# Side-chain swaps in a minibinder against a molluscan protein-serine/threonine phosphatase

Target phosphatase: MDFAMFSQIAQITDHLFLSSAAAVKTDRIRNYGITHVINLTLEIPNLNIPNLECIQIHVEDSPHARLSPYFDRCADKINDVHMRGGRTLVHCVAGVSRSATICIAYLMKYQRMPLEQAYFHCKKRRPVVHPNCGFWRQLIDYERRMLGRNTVKMIPSSMGMIPEVYREEVRNMVYFPSPYNHYRPAFR

Starting binder, 67 residues: MKELIFMSKDGFEIAFFQVFLKAYVEEYLEKKKKKNGGSNDPLPDEEQKELDEEFKKDYEEYVKKYQ

The predicted pose of the binder on its target:
Amino acid sequence: MDFAMFSQIAQITDHLFLSSAAAVKTDRIRNYGITHVINLTLEIPNLNIPNLECIQIHVEDSPHARLSPYFDRCADKINDVHMRGGRTLVHCVAGVSRSATICIAYLMKYQRMPLEQAYFHCKKRRPVVHPNCGFWRQLIDYERRMLGRNTVKMIPSSMGMIPEVYREEVRNMVYFPSPYNHYRPAFR
Amino acid sequence: MKELIFMSKDGFEIAFFQVFLKAYVEEYLEKKKKKNGGSNDPLPDEEQKELDEEFKKDYEEYVKKYQ
Repeated sequence: MDFAMFSQIAQITDHLFLSSAAAVKTDRIRNYGITHVINLTLEIPNLNIPNLECIQIHVEDSPHARLSPYFDRCADKINDVHMRGGRTLVHCVAGVSRSATICIAYLMKYQRMPLEQAYFHCKKRRPVVHPNCGFWRQLIDYERRMLGRNTVKMIPSSMGMIPEVYREEVRNMVYFPSPYNHYRPAFR
Repeated sequence: MKELIFMSKDGFEIAFFQVFLKAYVEEYLEKKKKKNGGSNDPLPDEEQKELDEEFKKDYEEYVKKYQ
């Protein structure tokens, strides 16, 4: 995986962008013409610069976290910003789960994109997109409310209940050295 | 013996990416605490760029170990 993914600002639509927290810098915000930020972290403060509106939503990247109460609020905000000629960046820490989930909810509500299509639309543009399984359950419920049908269901697997779009990755699992205990920044 | 984890190749790359970003955020917060005395103000862009350069170097060295 290339380091450029850490600083990528992925364009999801003409007016909607997705990134990690590491990409959120003043010069990048200005260069992309971003006018509004939705920050889905607990720990990273919003930029405070002129003519940039930022909101912060405190939600963890956990299967137990409730992100669905914010789906309509965030999707409506992205649409309202677009109707006013603005551009919205949605980010979390890694740009993998929380912020991707919000982008998917927007695509379903305002572009009438089925959940499966919305997920792959985001995944193609930002390959690290991987919502946690709890967020998948919330997105599946949201699809039914917004579109009257479902294009993704939860299925049983050796790893518990997963969205069916994760079936092949679970079938192709192997053992790796754990990344969680080996990475330490050298500059400390 | 290193601890092993059972996951797909894509899942491993995403997990590694997330671990690296978590470390970035921890270092961001540590630098913010030292510079800002614990205020909620974001780290200035220049300090954030310095952090990015440090992490780029460290990431590239770490990836070489896993080639």

The site had two neighbouring parts. The binder's single strand paired, backbone to backbone, with the target's V174, F176 and S178. Its first helix lay across a largely hydrophobic surface formed by the target's M5, F6, V93, A94, V96, Y180 and Y183, while its second helix reached the target's M1, F3 and K25.

All structures and binding outcomes here are computational predictions that await experimental testing. Each trial applied two swaps to the running best and was ranked against it.

## 1. Q48N+F55L

With Q48N+F55L, the design ranked level with the start. Both swaps shortened side chains on the binder's second helix. Asparagine still touched the target's K25, and leucine still met the target's F3 and F187. Keeping an amide at one position and a hydrophobic group at the other apparently preserved these contacts. The starting design remained the running best.

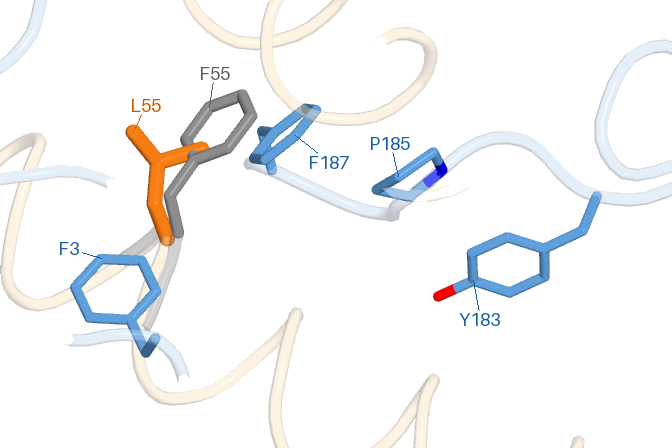
The binder's F55L near target F3, Y183, P185 and F187, with the old side chain gray, the new one orange and target residues blue. Here and below, any dashes link polar atoms that lie close in one sampled model; the description keeps to bonds found in a majority of the models.

## 2. S8M+E26Q

S8M+E26Q ranked far lower and was discarded. The binder's S8, in the loop after the strand, had rested against the target's E169, whereas E26 on the first helix had no lasting partner. The variant could not be placed reliably on the target, so no new contacts could be read. Methionine may have been too bulky for the loop, although the lost charge at position 26 could also have mattered.

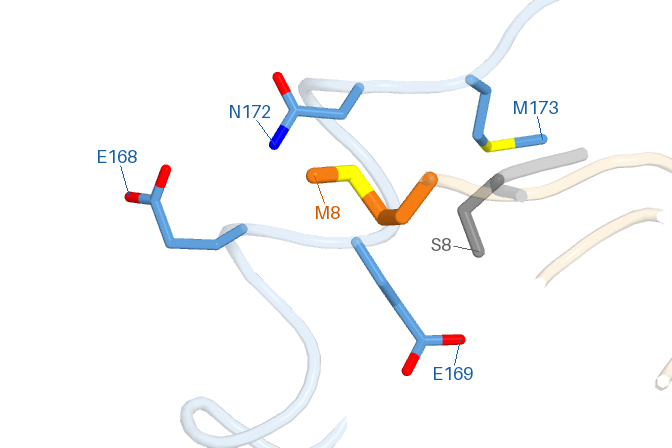
S8M, with the variant laid onto the earlier pose, beside target E168, E169, N172 and M173.

## 3. L4I+Q48V

The pair L4I+Q48V also ranked far lower, and the start was retained. The binder shifted: strand position 4 moved from the target's Y175 to F176, and position 48 left the target's K25 for F6, S7 and A22. The backbone hydrogen bonds from binder E3 to target S178 and from binder I5 to target F176 disappeared. Disrupted strand pairing was a plausible cause, though either swap could have triggered it.

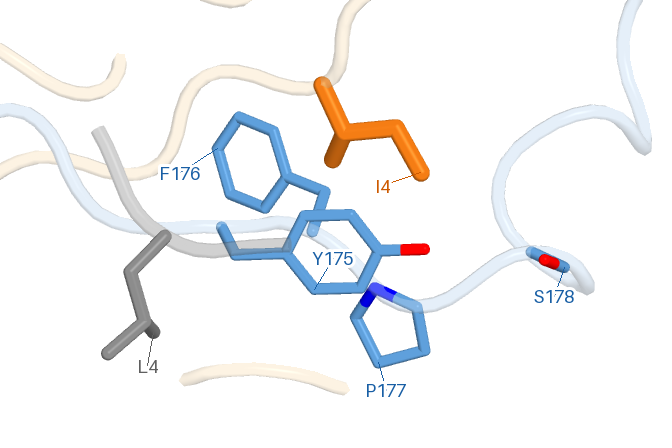
L4I, with the old binder laid onto the new pose, beside target Y175, F176, P177 and S178.

## 4. L21M+A23S

L21M+A23S ranked higher and became the running best. On the binder's first helix, M21 kept leucine's contacts with the target's F6, S20, V93 and A94 and added A22. A longer, more flexible hydrophobic chain probably fitted this patch more fully. S23 only grazed the target's Y183, where alanine had lain against both Y183 and P185. Elsewhere, binder Y28 gained target P45. The contacts pointed towards methionine, but neither swap was tested alone.

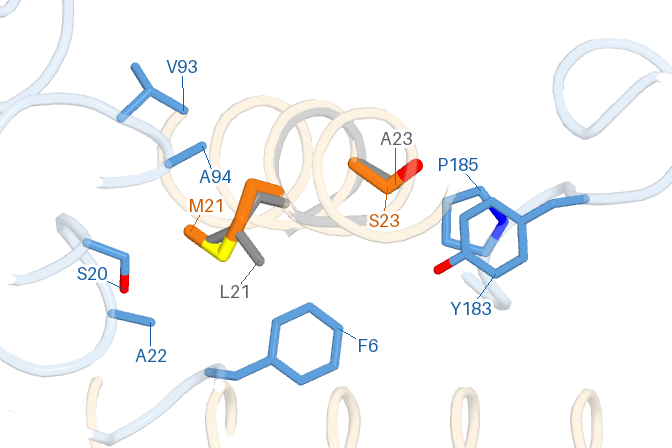
L21M and A23S among target F6, S20, A22, V93, A94, Y183 and P185.

## 5. F6L+F20A

Introducing F6L+F20A gave a design that ranked higher again, and both swaps were carried forward. On the binder's strand, L6 touched the target's M173, V174 and Y175, as phenylalanine had. On the first helix, A20 kept the contact with the target's F6. Neither position therefore seemed to need a ring.

Removing bulk may have let the binder settle differently: its A15 gained target Y180, and its loop residue N40 formed a backbone hydrogen bond with target N48. Other contacts were lost, including binder Q18 with target V96, so the explanation remained tentative.

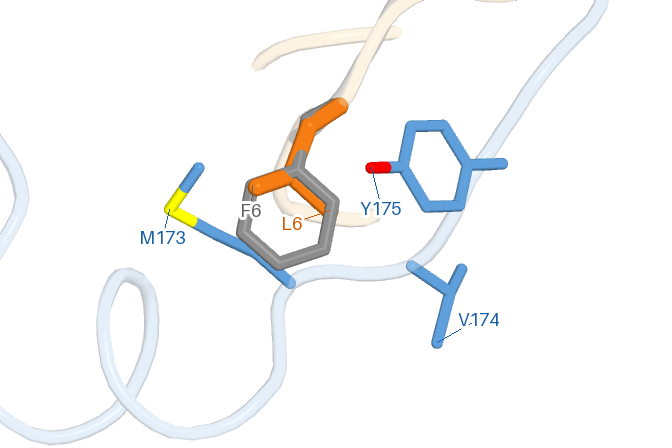
The binder's F6L beside target M173, V174 and Y175.

## 6. I5V+G11L

I5V+G11L ranked lower and was set aside. Valine kept the strand's hydrogen bond to the target's F176 and lay against F176 and S178, but no longer reached Y180. In the first helix, leucine gave position 11, previously without a steady partner, contacts with the target's H130 and E169. Meanwhile, binder I14 lost target V96 and V128. The added bulk may have displaced existing hydrophobic packing.

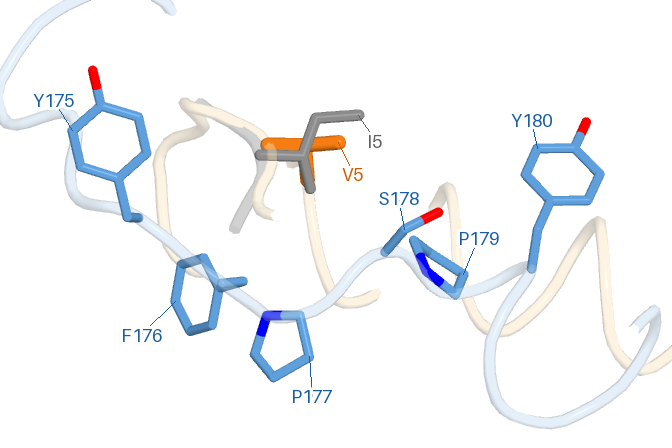
I5V beside the target stretch from Y175 to Y180.

## 7. I5M+L29W

The I5M+L29W variant likewise ranked lower, leaving the running best unchanged. Methionine preserved the backbone bond to the target's F176 and the contact with S178, yet missed Y180 despite its length. Isoleucine's branched shape may have mattered as well as its reach. On the first helix, position 29 exchanged the target's E43 for P45, and the binder's N40 and D41 lost their hydrogen bonds to target N48.

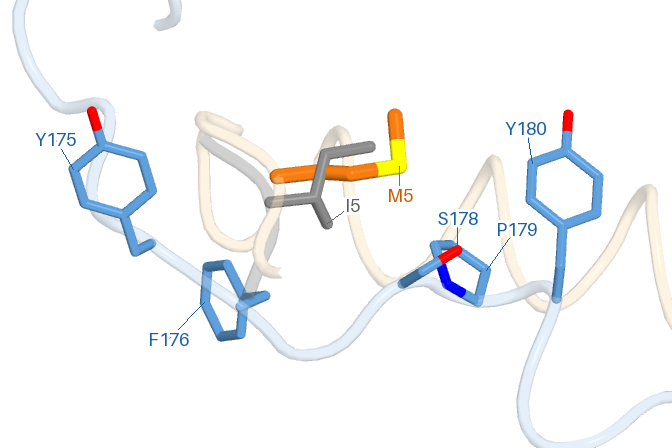
I5M near target Y175, F176, S178, P179 and Y180.

## 8. E13R+E27L

E13R+E27L left the ranking essentially unchanged and was not adopted. Both positions lay on the binder's first helix. Arginine touched the target's M1 as glutamate had, suggesting that this contact did not depend on the sign of the charge. Leucine reached the target's R184, where E27 had lacked a regular partner. A new salt bridge from binder D10 to target K123 may have offset the loss of the hydrogen bonds to target N48.

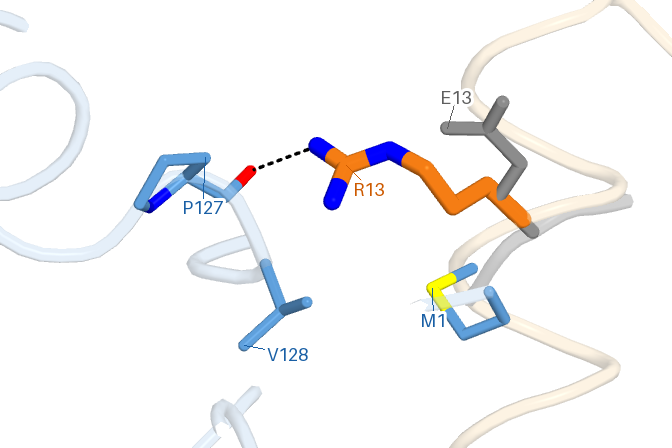
E13R near target M1, P127 and V128.

## 9. E13F+N40H

With E13F+N40H, the design ranked lower, so neither swap was kept. Phenylalanine still met the target's M1. In the binder's loop, histidine retained target P45 but lost N46 and the backbone bond to N48. That bond had also vanished in trial 8 without a net cost, so the loosening of binder M7 from target F176, binder I14 from target V96 and binder A15 from target Y180 may have contributed.

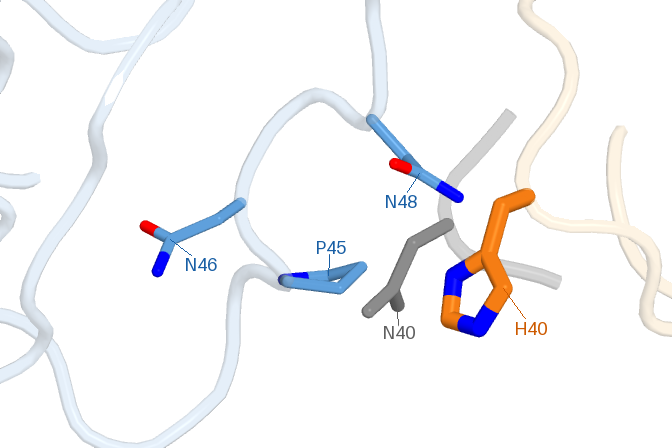
N40H beside target P45, N46 and N48.

## 10. S23A+E27V

S23A+E27V ranked lower than the running best and was dropped. Restoring alanine recovered the contact with the target's P185 alongside Y183, and valine reached the target's F187 and R188. However, the hydrogen bonds to target N48 were lost, as was binder Y59's packing against target M1. The contacts did not clearly explain the decline, although valine's poor helix-forming tendency was one possibility.

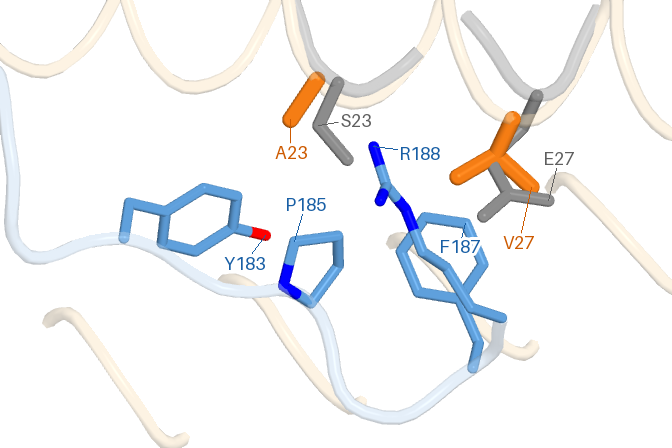
S23A and E27V near target Y183, P185, F187 and R188.

## 11. F55L+Y66F

Combining F55L+Y66F produced a design that ranked far lower and went no further. L55 kept the contacts with the target's F3 and F6. At the end of the binder's second helix, Y66 had hydrogen-bonded to the backbone of target S178 while lying against P177, P179 and H182. Phenylalanine, lacking the hydroxyl, retained only P177. Since F55L had been tolerated in trial 1, albeit in a different background, the missing hydroxyl was the likelier cause.

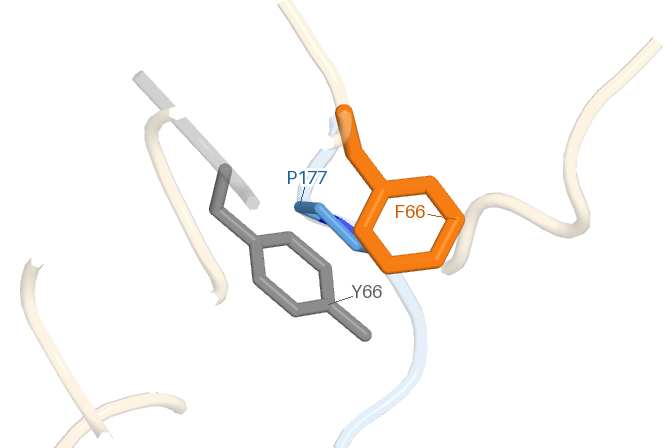
Y66F, with the old binder laid onto the new pose, beside target P177.

## 12. I5A+V19W

I5A+V19W ranked lower and was not retained. Alanine kept the strand's backbone bond to the target's F176 but lost the packing against S178 and Y180. On the first helix, tryptophan merely brushed the target's Y180 and Y183, against which valine had sat closely, perhaps because the ring was too large to nestle there. Binder A15 also lost Y180, leaving that target tyrosine poorly covered.

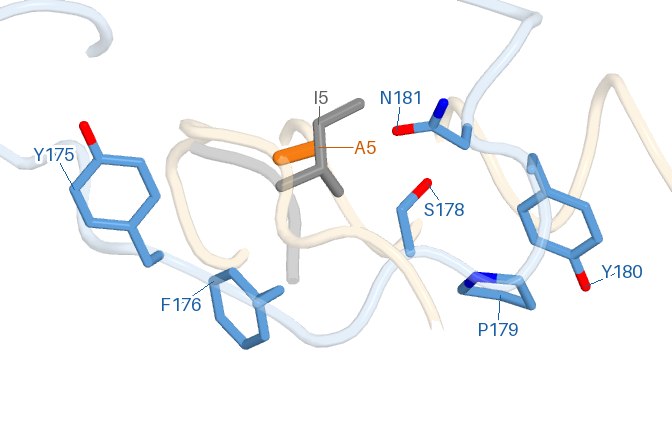
I5A near target Y175, F176, S178, P179, Y180 and N181.

## 13. S8R+K56Q

The S8R+K56Q design ranked far lower, and the running best stood. Arginine touched the target's E169 and M173, but formed no salt bridge with the glutamate. Q56, on the second helix, kept lysine's contact with target F3. The binder shifted, its I14, A15 and F17 losing the target's V96, Y180 and M5 respectively. Together with trial 2, this suggested that position 8 had little room for a long side chain.

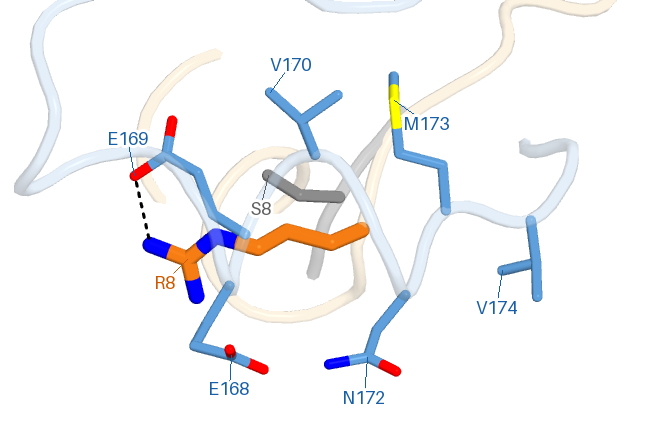
S8R near target E168, E169, V170, N172, M173 and V174.

## 14. E13A+A20P

For E13A+A20P, the ranking was far lower, and the pair was rejected. The binder's E13 and A20 had touched the target's M1 and F6 respectively, but the variant yielded no dependable binding geometry. Proline lacks the backbone amide hydrogen that a helix needs, so it probably distorted the first helix. A contribution from E13A could not be excluded.

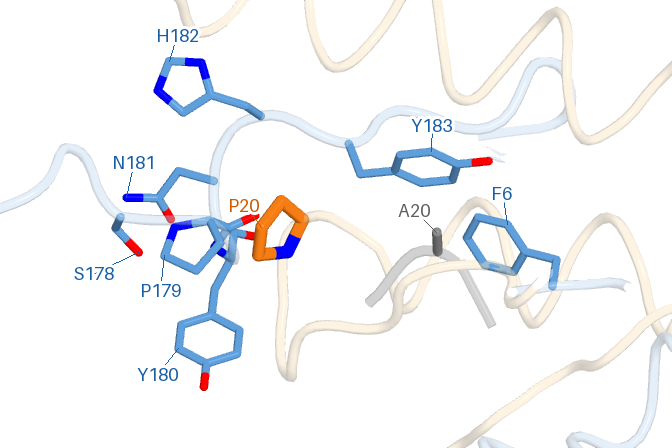
A20P, with the variant laid onto the earlier pose, near target F6 and S178 to Y183.

## 15. F12E+F17Y

F12E+F17Y ranked far lower and was not carried forward. On the first helix, F12 had lain against the target's F176 and P179, whereas glutamate found no stable partner. Y17 hydrogen-bonded to the backbone of target M1 and still touched M1 and M5, but lost phenylalanine's contacts with target F6, A94 and V96. The binder shifted, and its Y66 lost the bond to target S178. Both swaps brought polar groups to hydrophobic surfaces, which probably suited them poorly.

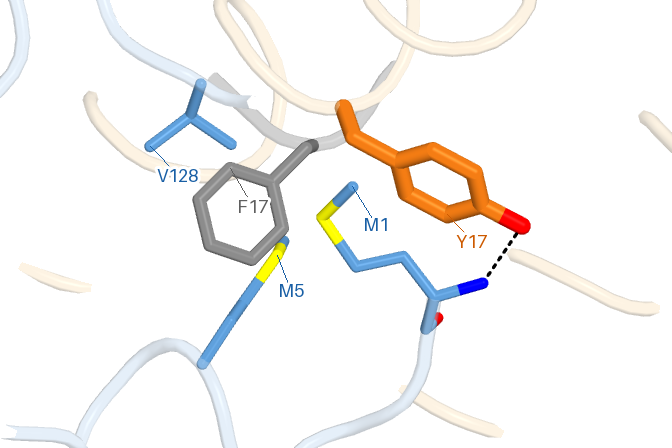
F17Y, with the old binder laid onto the new pose, near target M1, M5 and V128.

## What the predictions favored

The best design overall came from trial 5. It carried F6L+F20A+L21M+A23S and ranked far higher than the start.

Final binder: MKELILMSKDGFEIAFFQVAMKSYVEEYLEKKKKKNGGSNDPLPDEEQKELDEEFKKDYEEYVKKYQ

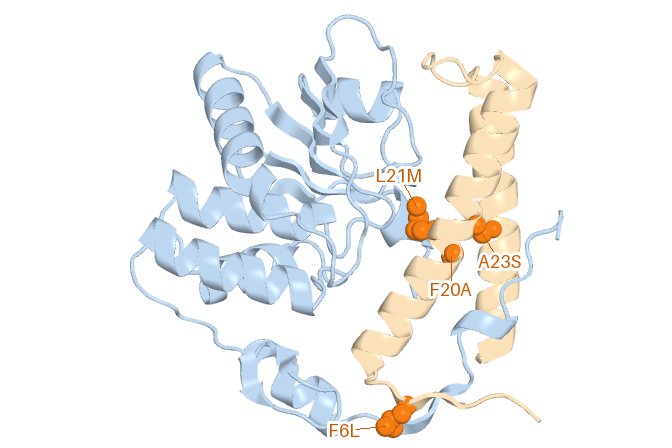
The final complex, with the target pale blue, the binder pale orange and side chains that differ from the start as orange spheres.

Because swaps came in pairs, preferences at single positions remained inferences. The predictions favored a binder strand paired with the target's V174, F176 and S178, with isoleucine at position 5 reaching target Y180 and leucine sufficing at position 6. On the binder's first helix, they favored phenylalanines at 12 and 17 against the target's hydrophobic surfaces, compact residues at 19 and 20, and a flexible methionine at 21 beside target A22, V93 and A94, accompanied by serine at 23. On the second helix, they favored a tyrosine at 66, able to hydrogen-bond to the target's S178 backbone.

The features to avoid, by the same predictions, were long side chains at binder position 8, proline within the first helix, polar groups at 12 and 17, and peripheral contacts gained at the expense of strand pairing or central hydrophobic packing.